# Study questions: a 63-residue minibinder for an ATP-cone domain

The target is the ATP-cone domain-containing protein from Clostridium (the sequence may be one domain of it).

Target sequence: MKVIKRDGRIEEFVIDKVRTSLARTSDEAKNPLTDGDLKVIEERIMRDLMALKKDKIESRQIRDVILEKLNYCGFSGIARKYESRK

Starting binder sequence: GLEDLSPDEQERIFRERFGPRLPPEALRRIDRRVYELEDELGRPVSFLDVAAAVLAEMAREAQ

Both the structures and the verdicts on binding are computed, resting on a structure model's confidence in the interface and not on any laboratory measurement.

## Trial 1: L5F, E40R, D49E

Problem: The starting design is the first parent. Three binder residues change together: L5 in a loop becomes a larger aromatic, E40 in the second helix swaps negative charge for positive, and D49 in the third helix keeps its charge but grows longer. Does the trio help?

Solution: No; the triple variant is predicted to bind more weakly, so the parent stays. Neither the parent nor the variant settles into a pose that can be trusted, so there are no contacts to explain the drop, and none of the three changes can be singled out.

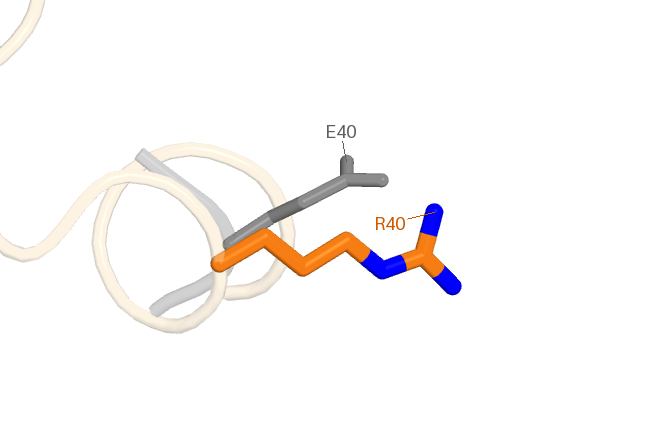
E40R with the old binder laid onto the new pose, the old side chain in gray and the new one in orange; no target residue, which would be blue, is close enough to be drawn. Each close-up shows one of several predicted models, with close polar atoms joined by dashes; a bond that most other predictions lack is treated as absent in the text.

## Trial 2: E38H, D39E, L41F

Problem: Three neighbors in the binder's second helix change at once. E38 becomes histidine, D39 becomes the longer acid glutamate, and L41 becomes phenylalanine. What happens to the prediction?

Solution: Predicted binding is improved by a wide margin, and all three changes carry forward into the new parent. The model now places the binder with confidence. F41 nestles against the target's D37, V40, I41, C73 and F75, while H38 and E39 hold no lasting contact. An aromatic side chain probably suits this largely nonpolar patch, though the trial alone cannot divide the credit.

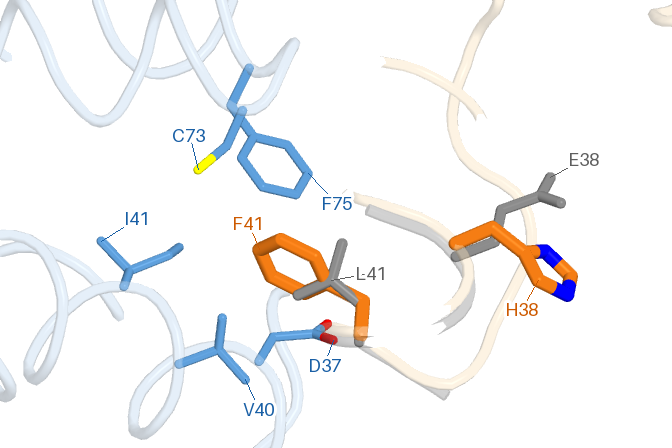
L41F and E38H, with the target's D37, V40, I41, C73 and F75.

## Trial 3: R33I

Problem: R33 sits in the binder's second helix. Can isoleucine, which is greasy and uncharged, take its place?

Solution: The variant is far less likely to bind, by the model, and the parent is kept. In the parent, the R33 side chain lies against the target's Y72 and hydrogen-bonds to that residue's backbone. With I33 the confident pose disappears. Isoleucine's side chain cannot hydrogen-bond, which may be part of the cost.

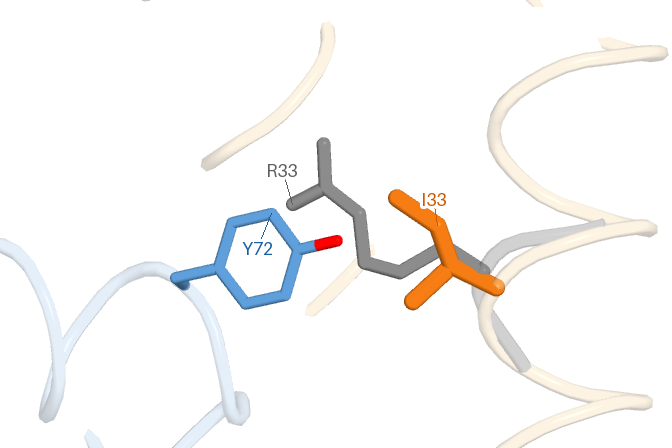
R33I, the variant laid onto the earlier design's pose, with the target's Y72.

## Trial 4: R33F

Problem: The same binder position now receives phenylalanine. Would an aromatic ring serve where arginine stood?

Solution: It is predicted to bind much more weakly than the parent, which remains in place. Again the parent's packing and hydrogen bond at the target's Y72 give way to no dependable pose. Aromatic bulk does not appear to replace a charged side chain that can hydrogen-bond.

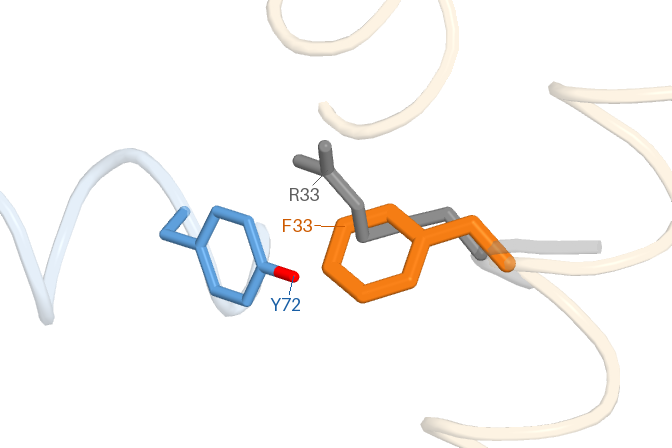
R33F, with the target's Y72.

## Trial 5: R33V

Problem: Valine is smaller than either of the last two replacements. Does a compact nonpolar side chain fare differently at binder position 33?

Solution: Predicted binding is sharply reduced, and the parent stands. As before, the R33 contacts with the target's Y72 have no confident counterpart in the variant. Valine shares with isoleucine and phenylalanine the lack of a polar group, the likeliest common thread.

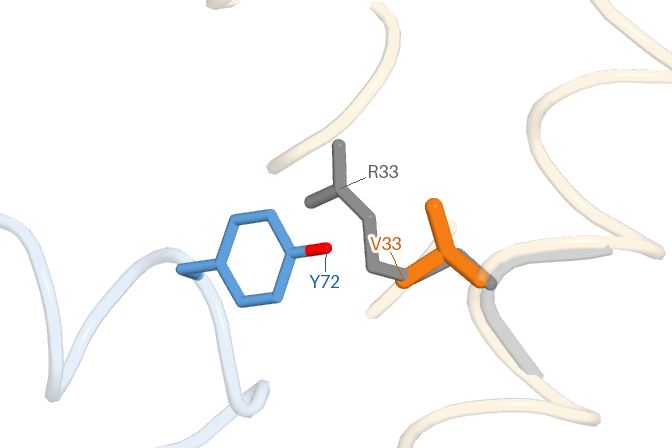
R33V, the variant laid onto the earlier design's pose, with the target's Y72.

## Trial 6: V45P

Problem: V45 lies in the loop between the binder's second and third helices. What does proline, a more rigid residue, do there?

Solution: The variant is more likely to bind, by the model; the gain is plain, and P45 joins the parent. V45 has no lasting contact with the target, whereas P45 just grazes its C73. So faint a touch explains little by itself, and proline's stiffening of the loop may contribute.

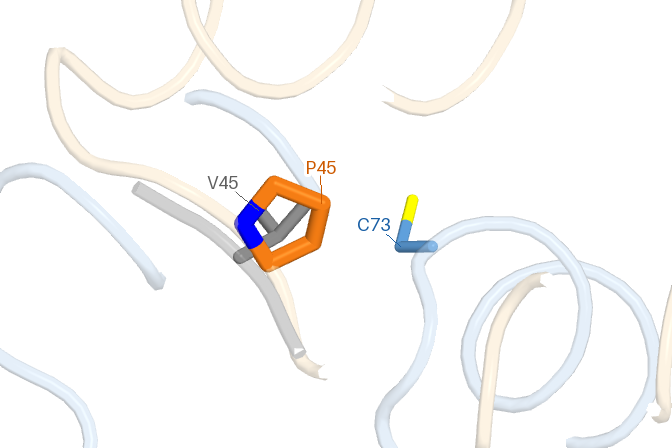
V45P, with the target's C73.

## Trial 7: F41L

Problem: This change returns binder position 41 to its original leucine while everything else in the parent stays. Is the phenylalanine needed?

Solution: It seems so: the variant is predicted to bind far more weakly, and F41 is retained. F41 touches the target's D37, V40, I41, C73 and F75, but L41 keeps only V40 and F75. Leucine is smaller and not aromatic, which fits the narrower contact. Here the phenylalanine is tested alone, so its value no longer rests on the earlier trio.

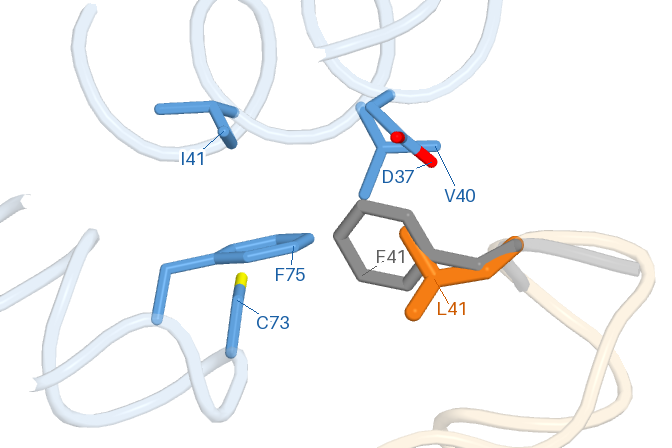
F41L, with the target's D37, V40, I41, C73 and F75.

## Trial 8: L37R

Problem: L37, in the binder's second helix, is nonpolar. How does the model judge a long, positively charged arginine in its place?

Solution: Harshly: predicted binding is greatly reduced, and the parent is unchanged. L37 rests against the target's C73. R37 still reaches C73 and adds Y72, but it also comes near the target's R44. Repulsion between the two positive charges is a reasonable explanation, since contact itself is not lost.

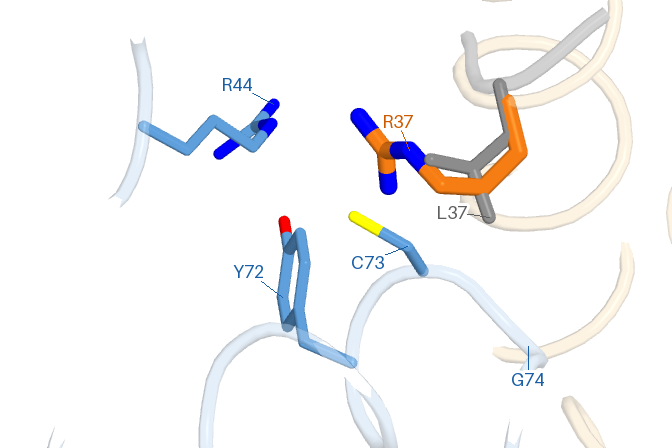
L37R, with the target's R44, Y72, C73 and G74.

## Trial 9: E57W

Problem: E57 belongs to the binder's third helix. Does replacing this acid with a large aromatic tryptophan strengthen the design?

Solution: The variant is much less likely to bind, by the model, so E57 remains in the parent. E57 makes only a glancing contact with the target's Y72, and W57 yields no reliable pose. So slight a contact does not account for so large a fall.

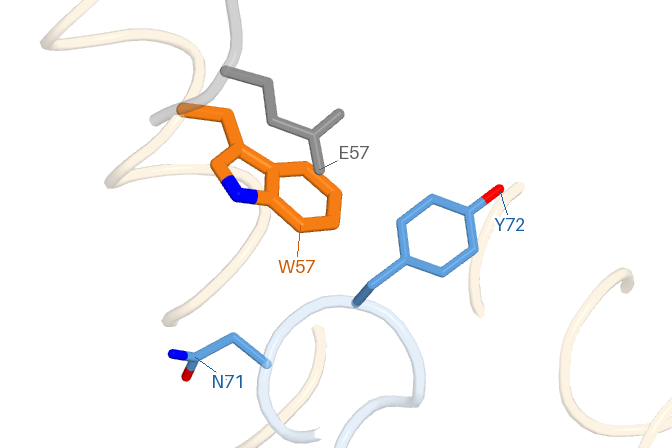
E57W, with the target's N71 and Y72.

## Trial 10: E57K

Problem: Lysine at the same binder position keeps a charge but reverses its sign. Is that any better tolerated?

Solution: It is not; the change is predicted to weaken binding severely, and the parent holds. The light touch on the target's Y72 is again replaced by an unsettled pose. Both substitutions remove a negative charge, but the contacts do not show why that would matter.

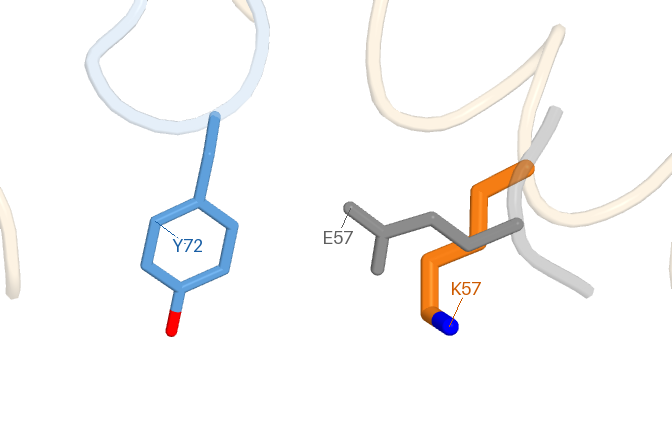
E57K, with the target's Y72.

## Trial 11: R33W

Problem: Binder position 33 is tried once more, now in the parent that carries P45. Can tryptophan, the largest aromatic, stand in for arginine?

Solution: Predicted binding is again far weaker, and R33 stays. In this parent R33 still lies along the target's Y72, though the earlier hydrogen bond is not seen; W33 has no trustworthy pose. Tryptophan is large but uncharged, so arginine's positive charge may be what counts.

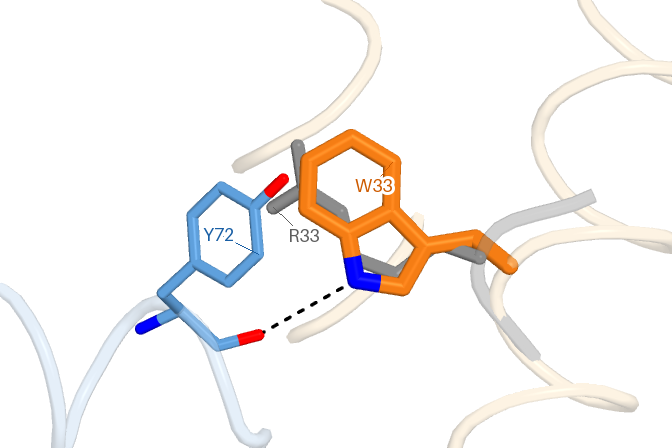
R33W, with the target's Y72.

## Trial 12: P45A

Problem: Alanine replaces the proline in the binder's loop. Does a small, more flexible residue do as well?

Solution: The variant is predicted to bind more weakly, a plain loss but not a collapse, and P45 is kept. The slight contact with the target's C73 goes away. Alanine and the original valine both lack proline's rigidity and both rank below it, which agrees with a modest role for a stiff loop.

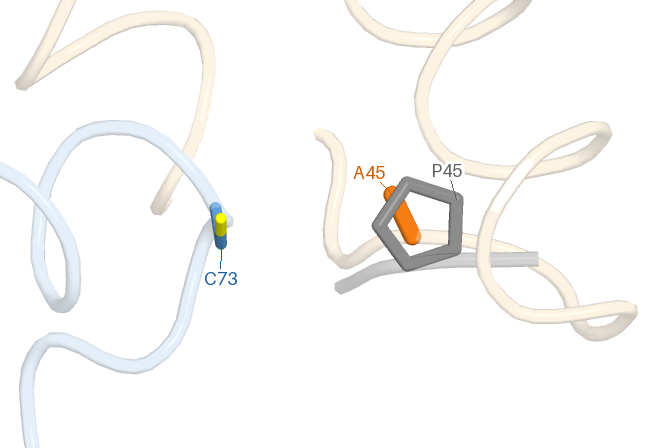
P45A, with the target's C73.

## Trial 13: R33T, L37D, E40S

Problem: Three residues of the binder's second helix change together: an arginine becomes threonine, a leucine becomes aspartate, and a glutamate becomes serine. How does the set perform?

Solution: It is far less likely to bind, by the model, and the parent survives. In the parent, R33 meets the target's Y72, L37 meets C73, and E40 packs on V40 while forming a salt bridge with R44. None of this is confidently retained. Serine cannot supply the charge for that salt bridge, but the trial does not separate the three effects.

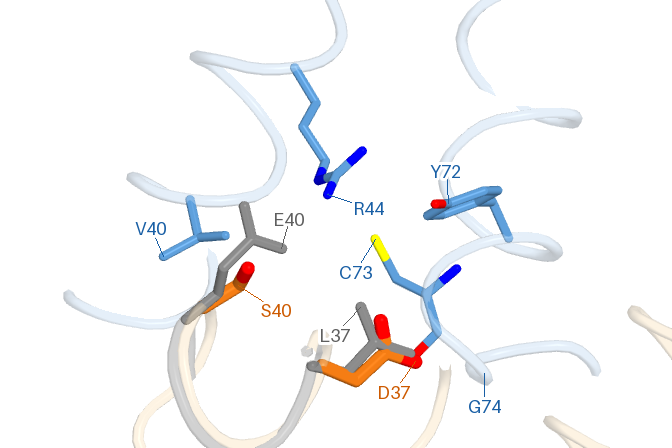
L37D and E40S, the variant laid onto the earlier design's pose, with the target's V40, R44, Y72, C73 and G74.

## Trial 14: R33F, L37Y, F41K

Problem: Another three positions on the second helix change: R33 becomes phenylalanine, L37 becomes tyrosine, and F41 becomes lysine. Does this rearrangement of aromatic and charged groups work?

Solution: Predicted binding drops heavily, and nothing is carried forward. The parent's contacts at the target's Y72 and C73, and F41's broad contact with D37, V40, I41, C73 and F75, have no confident replacement. Lysine's charge probably fits poorly on the mostly nonpolar patch, yet the blame cannot be apportioned.

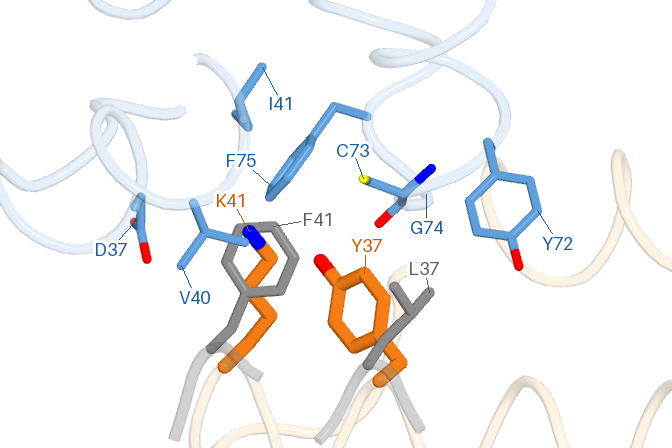
F41K and L37Y, the variant laid onto the earlier design's pose, with the target's D37, V40, I41, Y72, C73, G74 and F75.

## Trial 15: E3Y

Problem: E3 is in a loop near the start of the binder. What follows when this acid becomes tyrosine?

Solution: The change is predicted to tighten binding, a plain improvement, and Y3 enters the parent. Neither E3 nor Y3 makes a lasting contact with the target. Elsewhere, the side chain of the binder's D49 gains a hydrogen bond to the backbone of the target's S76. How a change at position 3 would bring that about is not evident from the contacts.

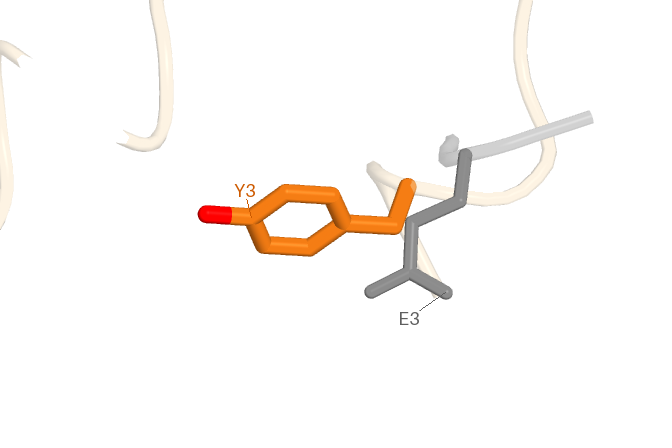
E3Y, with no target residue close enough to be drawn.

## Trial 16: R33M, E40L, D49N

Problem: Three polar binder residues change at once. R33 and E40 become nonpolar, while D49, in the third helix, becomes its uncharged relative asparagine. Can the design absorb this?

Solution: By the model it cannot; binding is predicted to be far weaker, and the parent remains. R33's packing on the target's Y72, E40's salt bridge with R44, and D49's contacts with G74 and S76, including hydrogen bonds to S76, all lack a confident counterpart. Loss of charge is common to the three changes, but their shares are unknown.

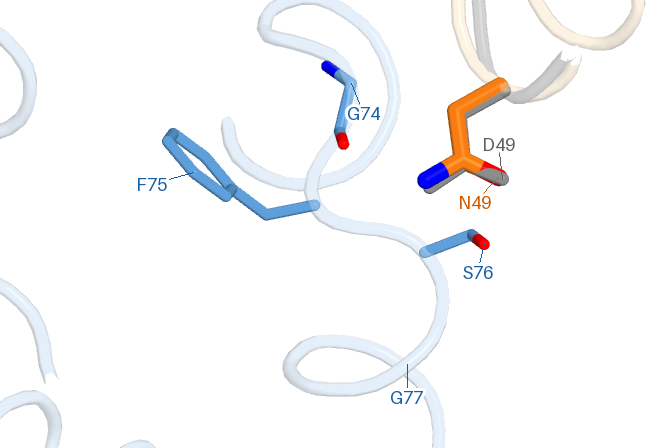
D49N, the variant laid onto the earlier design's pose, with the target's G74, F75, S76 and G77.

## Trial 17: E36N

Problem: E36 is another acid in the binder's second helix. Does it matter if asparagine removes the charge?

Solution: Hardly: predicted binding is unchanged, and the parent keeps E36. The glutamate only brushes the target's Y72, and N36 has no lasting contact at all. Little is there to lose, which fits the flat result.

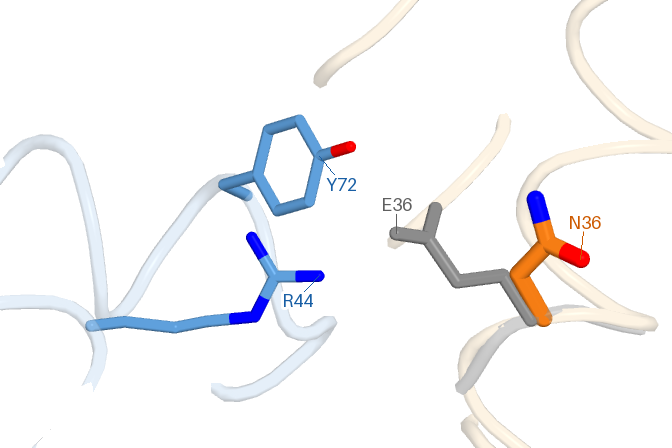
E36N, with the target's R44 and Y72.

## Trial 18: F41G

Problem: Glycine at binder position 41 removes the side chain altogether. What does the model make of it?

Solution: The variant is predicted to bind far more weakly, and F41 stays. Its contacts with the target's D37, V40, I41, C73 and F75 have nothing to replace them, and the confident pose is gone. With no side chain, glycine cannot fill the patch.

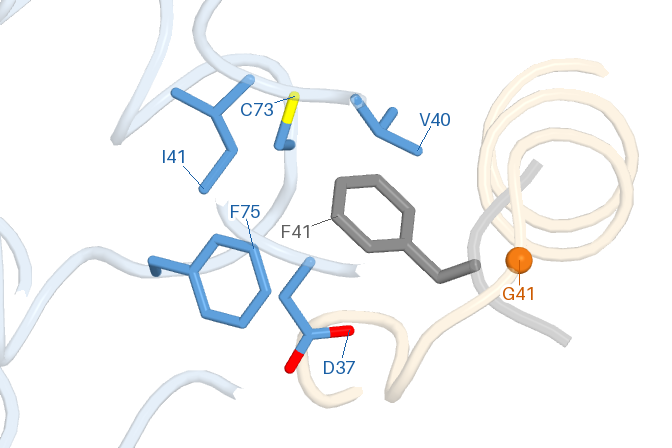
F41G, the variant laid onto the earlier design's pose, with the target's D37, V40, I41, C73 and F75.

## Trial 19: E36K

Problem: Lysine now reverses the charge at binder position 36. Is that change felt more than the asparagine was?

Solution: The model sees no real difference from the parent, which is retained. K36 gives up the faint touch on the target's Y72 and sits near the positively charged R44. That might be expected to hurt, but any repulsion seems too weak here to shift the prediction.

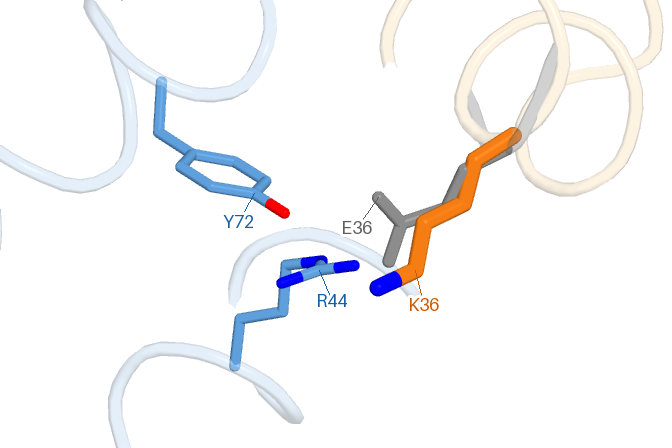
E36K, with the target's R44 and Y72.

## The final design

The best design overall is the parent left by E3Y. It carries E3Y, E38H, D39E, L41F and V45P, and it is predicted to bind far more tightly than the starting design.

Final binder sequence: GLYDLSPDEQERIFRERFGPRLPPEALRRIDRRVYELHEEFGRPPSFLDVAAAVLAEMAREAQ

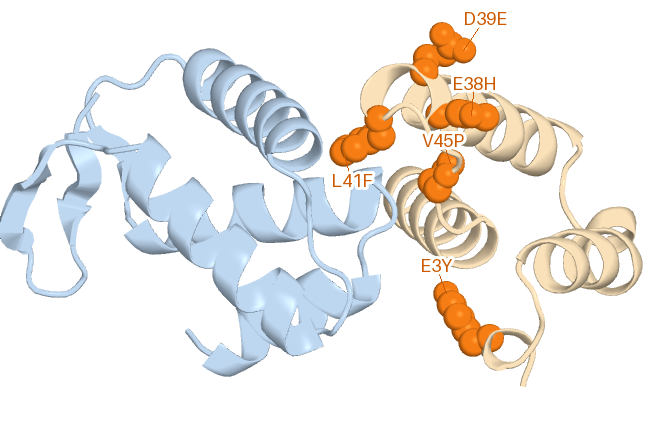
The whole final complex, with the target in pale blue, the binder in pale orange, and the side chains that differ from the start as orange spheres.

## What this target wants from a binder

The predictions favor a second helix that presents a large aromatic residue at position 41 to the target's D37, V40, I41, C73 and F75. This is the best supported lesson: leucine and glycine each fail there alone. Lysine fails too, though only alongside other changes.

Position 33 favors arginine against the target's Y72. Isoleucine, phenylalanine, valine and tryptophan all do far worse singly, so nonpolar replacements are best avoided. Position 37 favors leucine near Y72 and C73; arginine is costly, probably because of the target's R44, while aspartate and tyrosine are tested only in combinations.

An acid at position 40 can pair with the target's R44, and D49 can hydrogen-bond to S76. Both roles are plausible, but neither residue is ever changed alone. R43 forms a salt bridge with the target's D37 and is never tested.

Proline at position 45 is modestly favored over valine and alanine. Glutamate at 57 is worth keeping, although its contacts do not say why, and tyrosine at 3 helps for reasons equally unclear. Position 36 tolerates change. The separate effects of H38 and E39 remain unknown.